Nanobody variants against a Rap1a immunity protein domain-containing protein

The target is a bacterial Rap1a immunity protein domain-containing protein.

Target sequence: MGDAMKRAGLLLVILLVATAQTTDFGQTRPGRTGTGGELVQDCTLYFEFLGRTGAGRDDTFDEDPFGMGYCAGLVRGVATVADSHLQNQVCLTNNATGPQAVWAVVQYLNNNPLTLSDPDAELVLRAMQSAFPCR

Starting nanobody: EVQLVESGGGLVQPGGSLTLSCAASGSTNPFFNMAWYRQAPGKKRELVAEISLLGKTYYMDSVKGRFTISRDNAKNSVYLQMNSLRAEDTAVYYCAARDIDSESGDFDHWGQGTLVTVSS

A model of the two together, with the target as the first chain:
């Protein structure tokens, strides 16, 4: 009894280790590069989603939930790090709600088209520095 | 504190044109969405057109191709260009705006309305 269960347990552990040897750390959807060009598309969709009202709340929008979720997560993640570790570069206030932060990102990207090949997280930080300066 | 004031209503013949304007005061932030609604006597108020802060538009089916909504974000103003007007377009037209910080799915501010009469 114990030997068969020990061998089955060992085979399960070996199988789990074998399947864990290859991880797709940091992988995105095919064709994504993590740049401002993708970010402006994702955050524009997400901002429009946040603004839906009345008949605009119809499910006629053909939305990209992955892109919208990516924007939401990236903006929140950068804001959290900035609030915790970059307090001399970004000064968040009570008015820095999620929609206002996303608006800041969209505005920054639209006003700075030559930077759209830059990394998306860096552009989010620059957008926050521009919209929430320390004074 | 926020006030929306419509203008541009009036009497017009069928096939004619009018431009409605709505100016907002009392807000320092842009609105998420702005819209035009209308209400004919004895009928429900209905969405005519809506425009997002980024310029995405929605129109009710009966006005598509005849009406154009636009906004000026610097002035917090919204406009409705109405062409090829018909008797069925006769209504009080209301401007509506939603705050960027609103947690509701509905408009936060409404104007008093401007009457549009299309009569032969």
């Amino acid at each position: 009894m114990g030997d068969a269960m020990k061998r089955a347990g060992l085979l399960l552990v070996i199988l789990l280790v074998a399947t864990a040897q290859t991880t797709d750390f940091g992988q995105t959807r095919p064709g994504r590069t993590g740049t401002g060009g993708e970010l402006v598309q994702d955050c524009t969709l997400y901002f429009e989603f946040l603004g839906r009202t009345g008949a605009g709340r119809d499910d006629t929008f053909d939305e990209d939930p992955f892109g919208m979720g990516y924007c939401a997560g990236l903006v929140r993640g950068v804001a959290t790090v900035a609030d915790s570790h970059l307090q001399n570069q970004v000064c968040l206030t009570n008015n820095a709600t999620g929609p206002q932060a996303v608006w800041a990102v969209v505005q920054y990207l639209n006003n700075n088209p030559l930077t759209l090949s830059d990394p998306d997280a860096e552009l989010v930080l620059r957008a926050m520095q521009s919209a929430f300066p320390c004074r | 504190e926020v006030q929306l004031v419509e203008s541009g209503g009036g009497l017009v013949q069928p096939g004619g044109s009018l431009t409605l304007s709505c100016a907002a005061s009392g807000s320092t932030n842009p609105f998420f969405n702005m819209a035009w609604y209308r209400q004919a006597p004895g009928k429900k108020r209905e969405l005519v057109a809506e425009i997002s802060l980024l310029g995405k538009t929605y129109y009710m089916d009966s006005v598509k191709g005849r009406f154009t909504i636009s906004r000026d974000n610097a002035k917090n103003s919204v406009y409705l260009q109405m062409n090829s007007l018909r008797a069925e377009d006769t209504a009080v037209y209301y401007c509506a705006a939603r705050d960027i910080d609103s947690e509701s799915g509905d408009f936060d501010h409404w104007g008093q309305g401007t009457l549009v009469t299309v009569s032969s």

All structures and binding outcomes here are computed, and none has been measured.

1. The first candidate changes the starting template from L to H at position 54, D to Y at position 101 and F to N at position 107. Binder L54 lies against target F47, E48, W103 and V106, binder D101 hydrogen-bonds to target T97 and Q100, and binder F107 touches target T53. The candidate is predicted to bind worse and is dropped. No reliable pose emerges, so contacts cannot explain the loss.

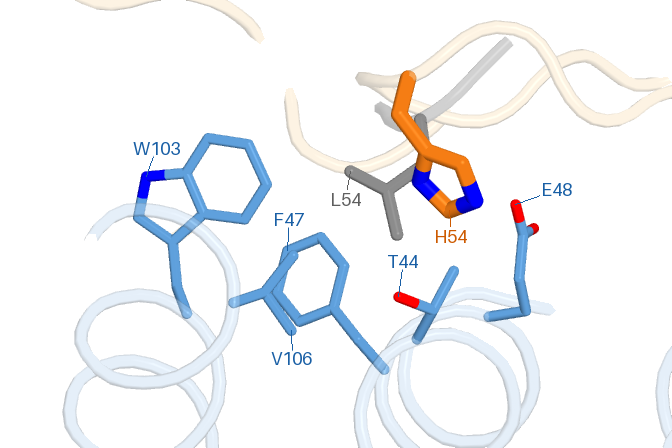
L (gray) to H (orange) at binder position 54, with target T44, F47, E48, W103 and V106 in blue. Here and below, any dashes link polar atoms that lie close in one sampled model; the description keeps to bonds found in a majority of the models.

2. I to T at position 100 replaces a side chain resting on target F47, Q100 and W103. It scores below the template, which keeps I100. The pose is uncertain, but a smaller, polar residue probably covers this largely aromatic surface less well.

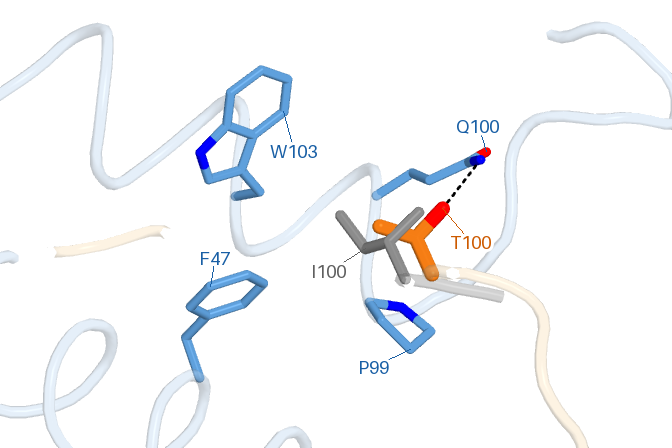
I to T at binder position 100, with target F47, P99, Q100 and W103.

3. F to L at position 32 removes a CDR1 ring that contacts target F47, L50, G51 and P99. The change is predicted to be advantageous, and the candidate becomes the template. Leucine retains target L50 and G51. Binder N29 and P30 now reach target Q100 and W103 respectively, while binder L54 leaves target E48 and V106. The smaller side chain may let CDR1 settle closer.

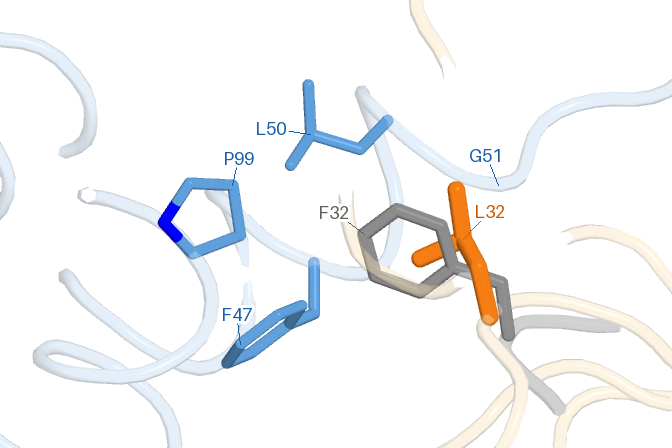
F to L at binder position 32, with target F47, L50, G51 and P99.

4. L to M at position 53 alters a CDR2 residue lying against target F47 and W103. It is predicted to be tolerated, scoring about level, and the template keeps L53. Methionine meets the same rings, suggesting that either flexible hydrophobic chain can serve.

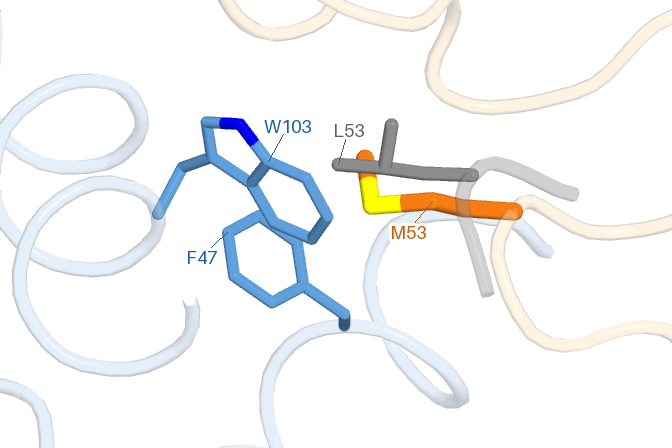
L to M at binder position 53, with target F47 and W103.

5. This candidate combines N to H at position 33, L to T at position 54 and I to L at position 100. On the target, the asparagine hydrogen-bonds to the G51 backbone, the leucine touches T44, F47 and W103, and the isoleucine touches F47 and W103. The candidate scores above the template and replaces it. Histidine keeps the bond and adds target R57, threonine meets target T44 and E48, and the new leucine covers target F47, P99 and Q100. Threonine may suit its polar neighbours, though no change can be credited alone.

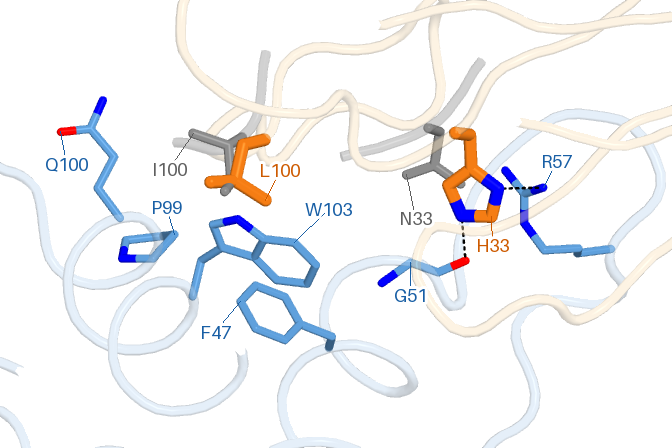
I to L at binder position 100 and N to H at position 33, with target F47, G51, R57, P99 and Q100.

6. The changes are H to N at position 33, R to K at position 98 and L to I at position 100. On the target, the histidine contacts G51 and R57, the arginine hydrogen-bonds to L50 and T53, and the leucine covers F47, P99 and Q100. Predicted to bind better, this candidate becomes the template. Asparagine and lysine bond to the target backbone at G51 and L50 respectively, and isoleucine rests on target P99 and Q100. Binder framework residue Y37 gains a bond to the target A55 backbone. With positions 33 and 100 restored, the advance over candidate 3 belongs to binder T54 and K98 as a pair, perhaps through better seating of the framework.

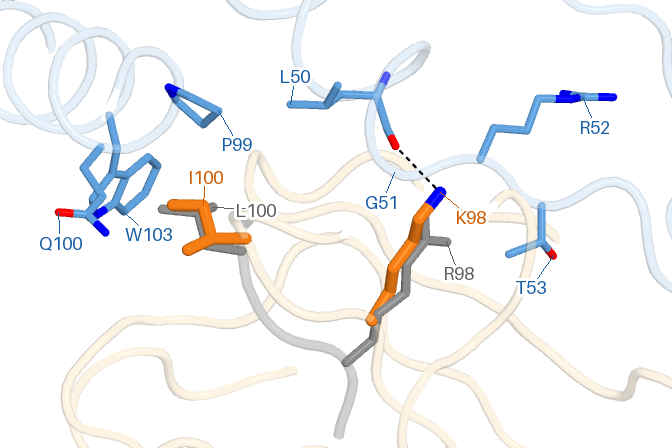
L to I at binder position 100 and R to K at position 98, with target L50, G51, T53, P99 and Q100.

7. L to W at position 53 enlarges the residue facing target F47 and W103. The change is predicted to be damaging and is not kept. Tryptophan also reaches target T44, E48 and V106, but binder Y37 loses target A55 and binder L47 loses target R57. Its bulk may buy local contact at the framework's expense.

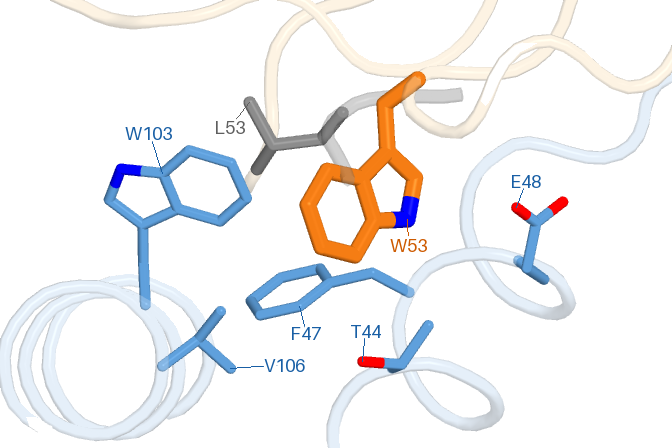
L to W at binder position 53, with target T44, F47, E48, W103 and V106.

8. G to H at position 105 adds a side chain where CDR3 only grazes target R52 and T53. The candidate scores below the template and is set aside. Histidine merely brushes those residues and target G54, while binder L47 and Y58 lose their packing against target R57. The ring seems to disturb more than it contributes.

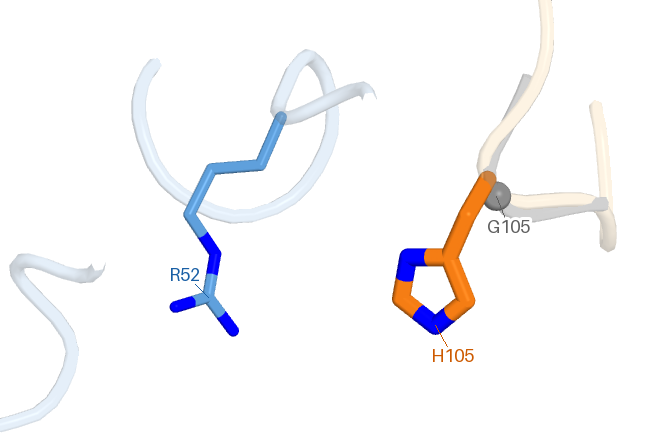
G to H at binder position 105, with target R52.

9. N to G at position 33 comes with D to S at position 101 and D to E at position 106. Binder N33 bonds to target G51, binder D101 bonds to target T97 and Q100, and binder D106 skims target T53. Predicted binding is far worse, and the template stands. All the new residues make only faint contact, the pose moves, and binder K98 approaches the similarly charged target R57. Lost hydrogen bonds are a likely cause, though the changes are not separated.

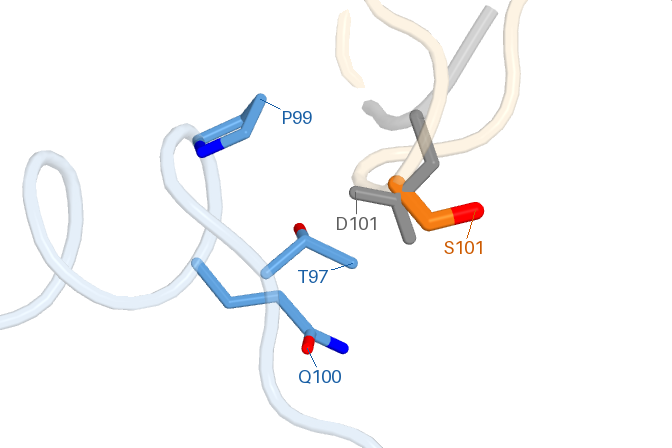
D to S at binder position 101, with target T97, P99 and Q100.

10. D to G at position 101 removes the carboxylate from a residue that bonds to target T97 and Q100. This is predicted to be severely damaging, so the template keeps D101. Glycine makes no lasting contact. The aspartate probably anchors CDR3, and glycine may also loosen the loop.

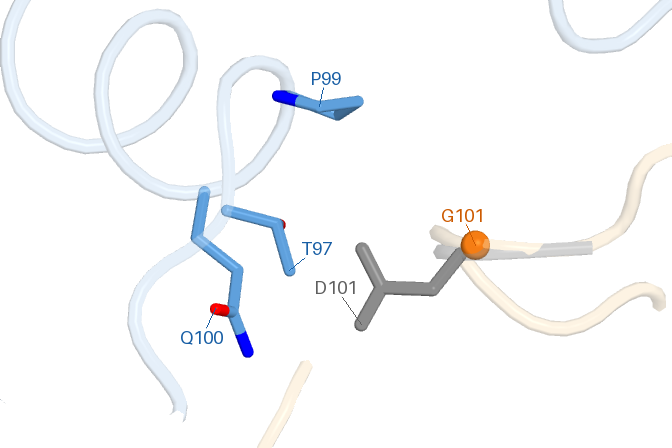
D to G at binder position 101, with target T97, P99 and Q100.

11. This candidate carries P to I at position 30, L to Q at position 32 and Y to N at position 58. On the target, the proline touches W103, the leucine touches F47, L50 and G51, and the tyrosine lies along R57 and D59 while bonding to D58. It scores far below the template and is dropped. Glutamine adds bonds to the target backbone, but isoleucine has no stable partner, asparagine scarcely reaches the target, and the binder shifts. Losing the tyrosine's hold on the loop may contribute.

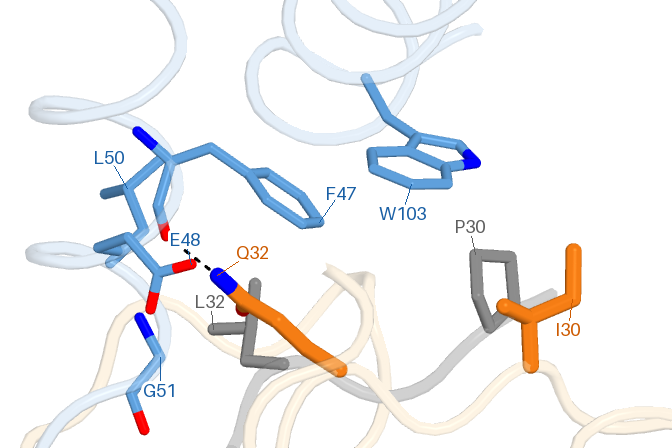
L to Q at binder position 32 and P to I at position 30, with target F47, L50, G51 and W103.

12. I to S at position 100 shortens the side chain covering target P99 and Q100. The candidate is predicted to bind much worse, and the template keeps I100. Serine retains only target Q100, and binder K98 nears target R57, a possible repulsion. Together with the threonine result, this suggests a need for hydrophobic bulk.

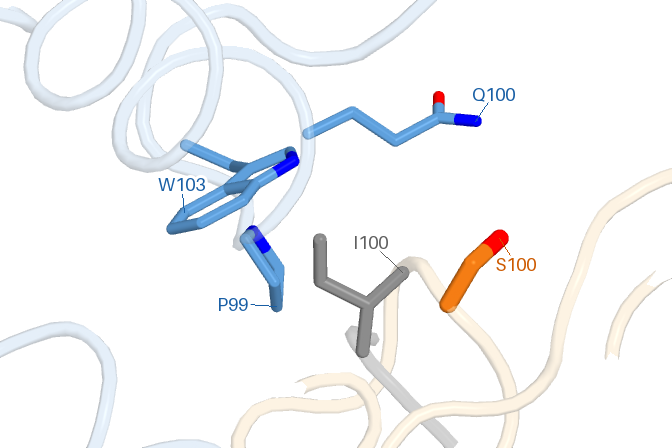
I to S at binder position 100, with target P99, Q100 and W103.

13. L to Y at position 32 puts a ring where leucine meets target F47, L50 and G51. It scores far below the template and is not adopted. Tyrosine touches the same residues, but binder Y37 and L47 lose their hold on target A55 to R57. As with phenylalanine, the ring may be too bulky for close seating.

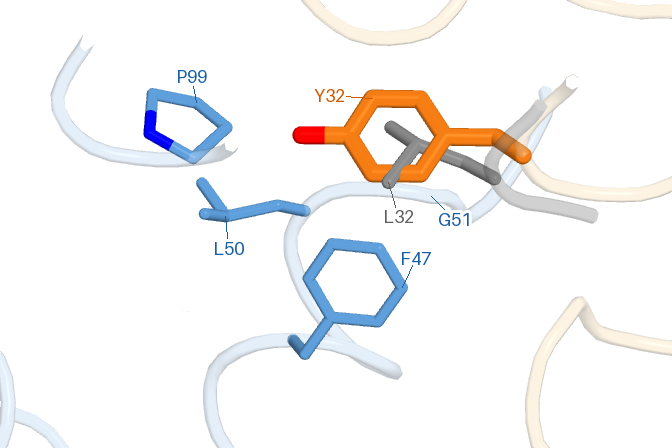
L to Y at binder position 32, with target F47, L50, G51 and P99.

14. The changes are P to I at position 30, L to F at position 53 and G to L at position 105. On the target, the proline touches W103, the leucine touches F47 and W103, and the glycine grazes R52 and T53. The set is predicted to be damaging and is not kept. Binder positions 30 and 53 retain their partners, and the new leucine rests against target R52 and T53, with a backbone bond to target G54. Lost framework contacts with target A55 to R57 may outweigh these additions.

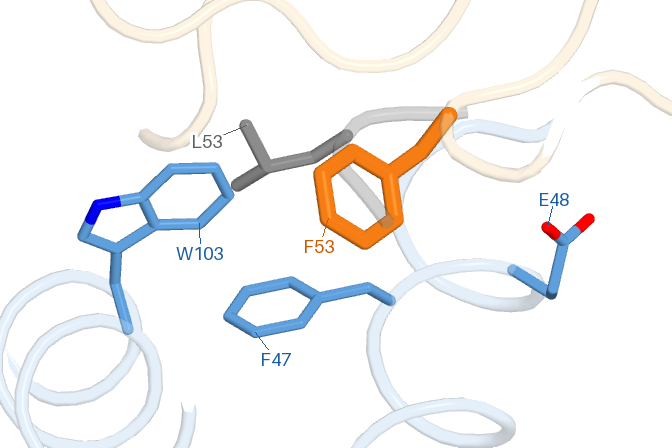
L to F at binder position 53, with target F47, E48 and W103.

15. N to Y at position 33 replaces the small amide bonded to the target G51 backbone. Predicted binding is much worse, so the template keeps N33. Tyrosine preserves that bond and adds others to target T53 and G54, yet binder L32 loses target F47, and framework contacts with target A55 and G56 disappear. The ring probably displaces its neighbours.

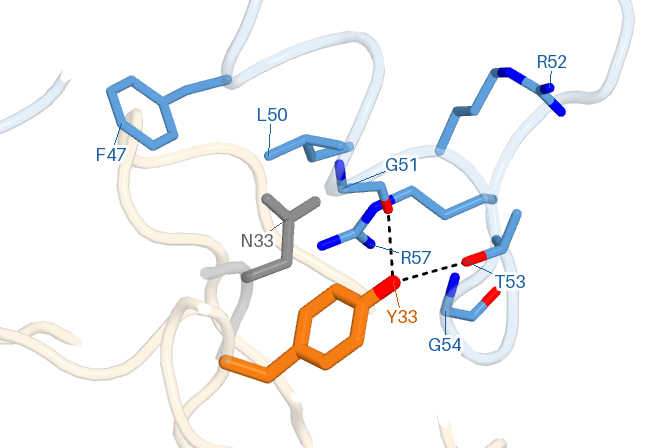
N to Y at binder position 33, with target F47, G51, T53 and G54.

16. N to F at position 33 joins T to L at position 54 and Y to K at position 58. On the target, the asparagine bonds to G51, the threonine touches T44 and F47, and the tyrosine holds R57 to D59. The candidate scores far below the template, which stands. Leucine adds target W103, but phenylalanine loses the hydrogen bond and lysine only skims target R57 and D58. Either loss could matter, and a positive charge is likely unwelcome beside arginine.

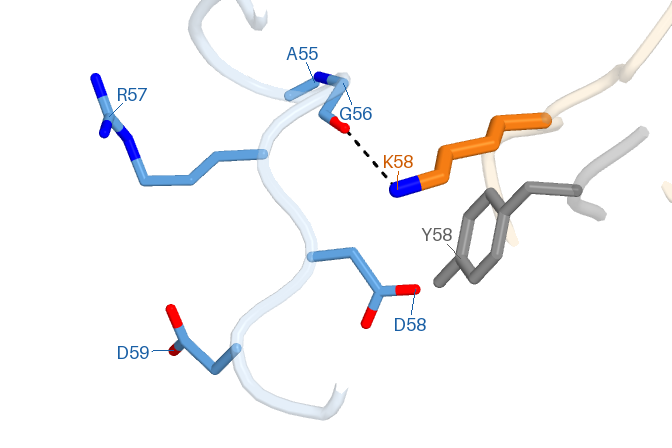
Y to K at binder position 58, with target A55, G56, R57, D58 and D59.

17. N to V at position 33 exchanges the amide bonded to target G51 for a nonpolar group of similar size. The change is predicted to be strongly damaging and is discarded. Valine touches target G51 without bonding to it, and binder L47 and Y58 lose packing against target R57. Compactness alone seems insufficient without a side-chain hydrogen-bond donor.

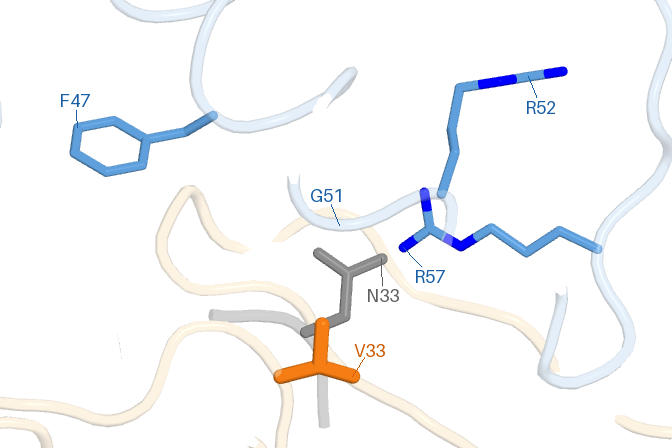
N to V at binder position 33, with target F47, G51, R52 and R57.

18. This candidate combines P to R at position 30, L to F at position 53 and G to S at position 105. On the target, the proline meets W103, the leucine meets F47 and W103, and the glycine brushes R52 and T53. It is predicted to bind worse, leaving the template unchanged. Arginine retains target W103 and serine forms a backbone bond with target G54, but phenylalanine makes only glancing contact. Poorer packing there and lost framework contacts may both contribute.

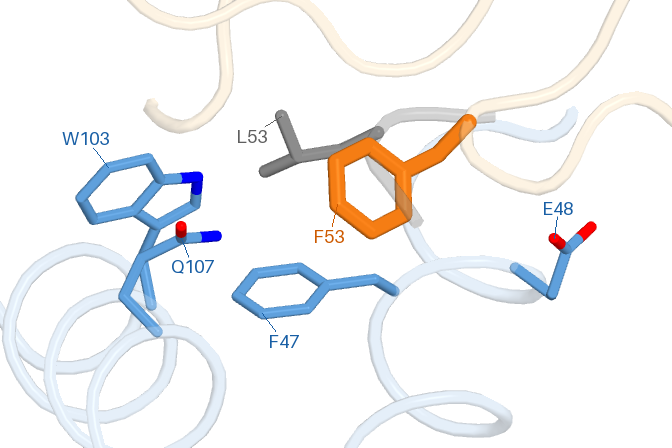
L to F at binder position 53, with target F47, E48, W103 and Q107.

The best design is candidate 6, which is predicted to bind far better than the start and has a confidently modelled interface. It carries F to L at position 32, L to T at position 54 and R to K at position 98.

Final sequence: EVQLVESGGGLVQPGGSLTLSCAASGSTNPFLNMAWYRQAPGKKRELVAEISLTGKTYYMDSVKGRFTISRDNAKNSVYLQMNSLRAEDTAVYYCAAKDIDSESGDFDHWGQGTLVTVSS

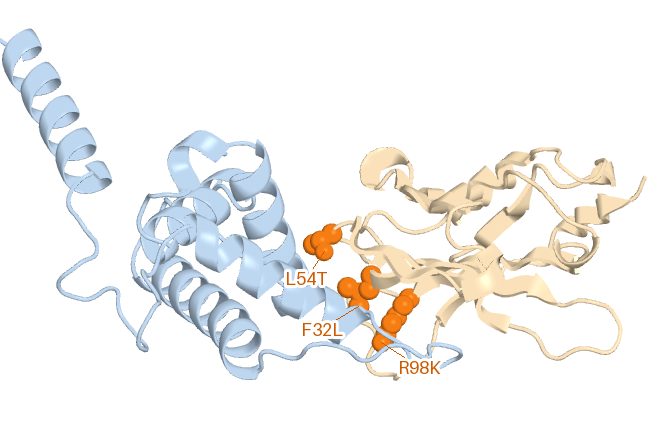
The final complex, with the target pale blue, the binder pale orange and the side chains that differ from the start as orange spheres.

The predictions favor medium-sized, non-aromatic hydrophobic side chains against the target surface around F47, L50, P99 and W103: leucine at binder position 32, leucine or methionine at 53, and isoleucine, or possibly leucine, at 100. They also favor polar anchors, with a compact donor such as binder N33 on the target G51 backbone and binder D101 on target T97 and Q100. Binder T54 and K98 are supported as a pair.

The favored pose also holds the target loop from A55 to D59 through binder Y37, L47 and Y58, although none of these is tested alone. Salt bridges join binder E50 to target R57 and binder K56 to target E48.

The predictions argue against aromatic rings at binder positions 32 and 53, large or nonpolar residues at 33, small polar residues at 100, and replacing binder D101 or G105. Every candidate made from the best design loses the bond between binder Y37 and target A55 and scores below it, often despite new contacts elsewhere. That pattern suggests avoiding changes that add local contact while loosening the framework's hold on the target loop.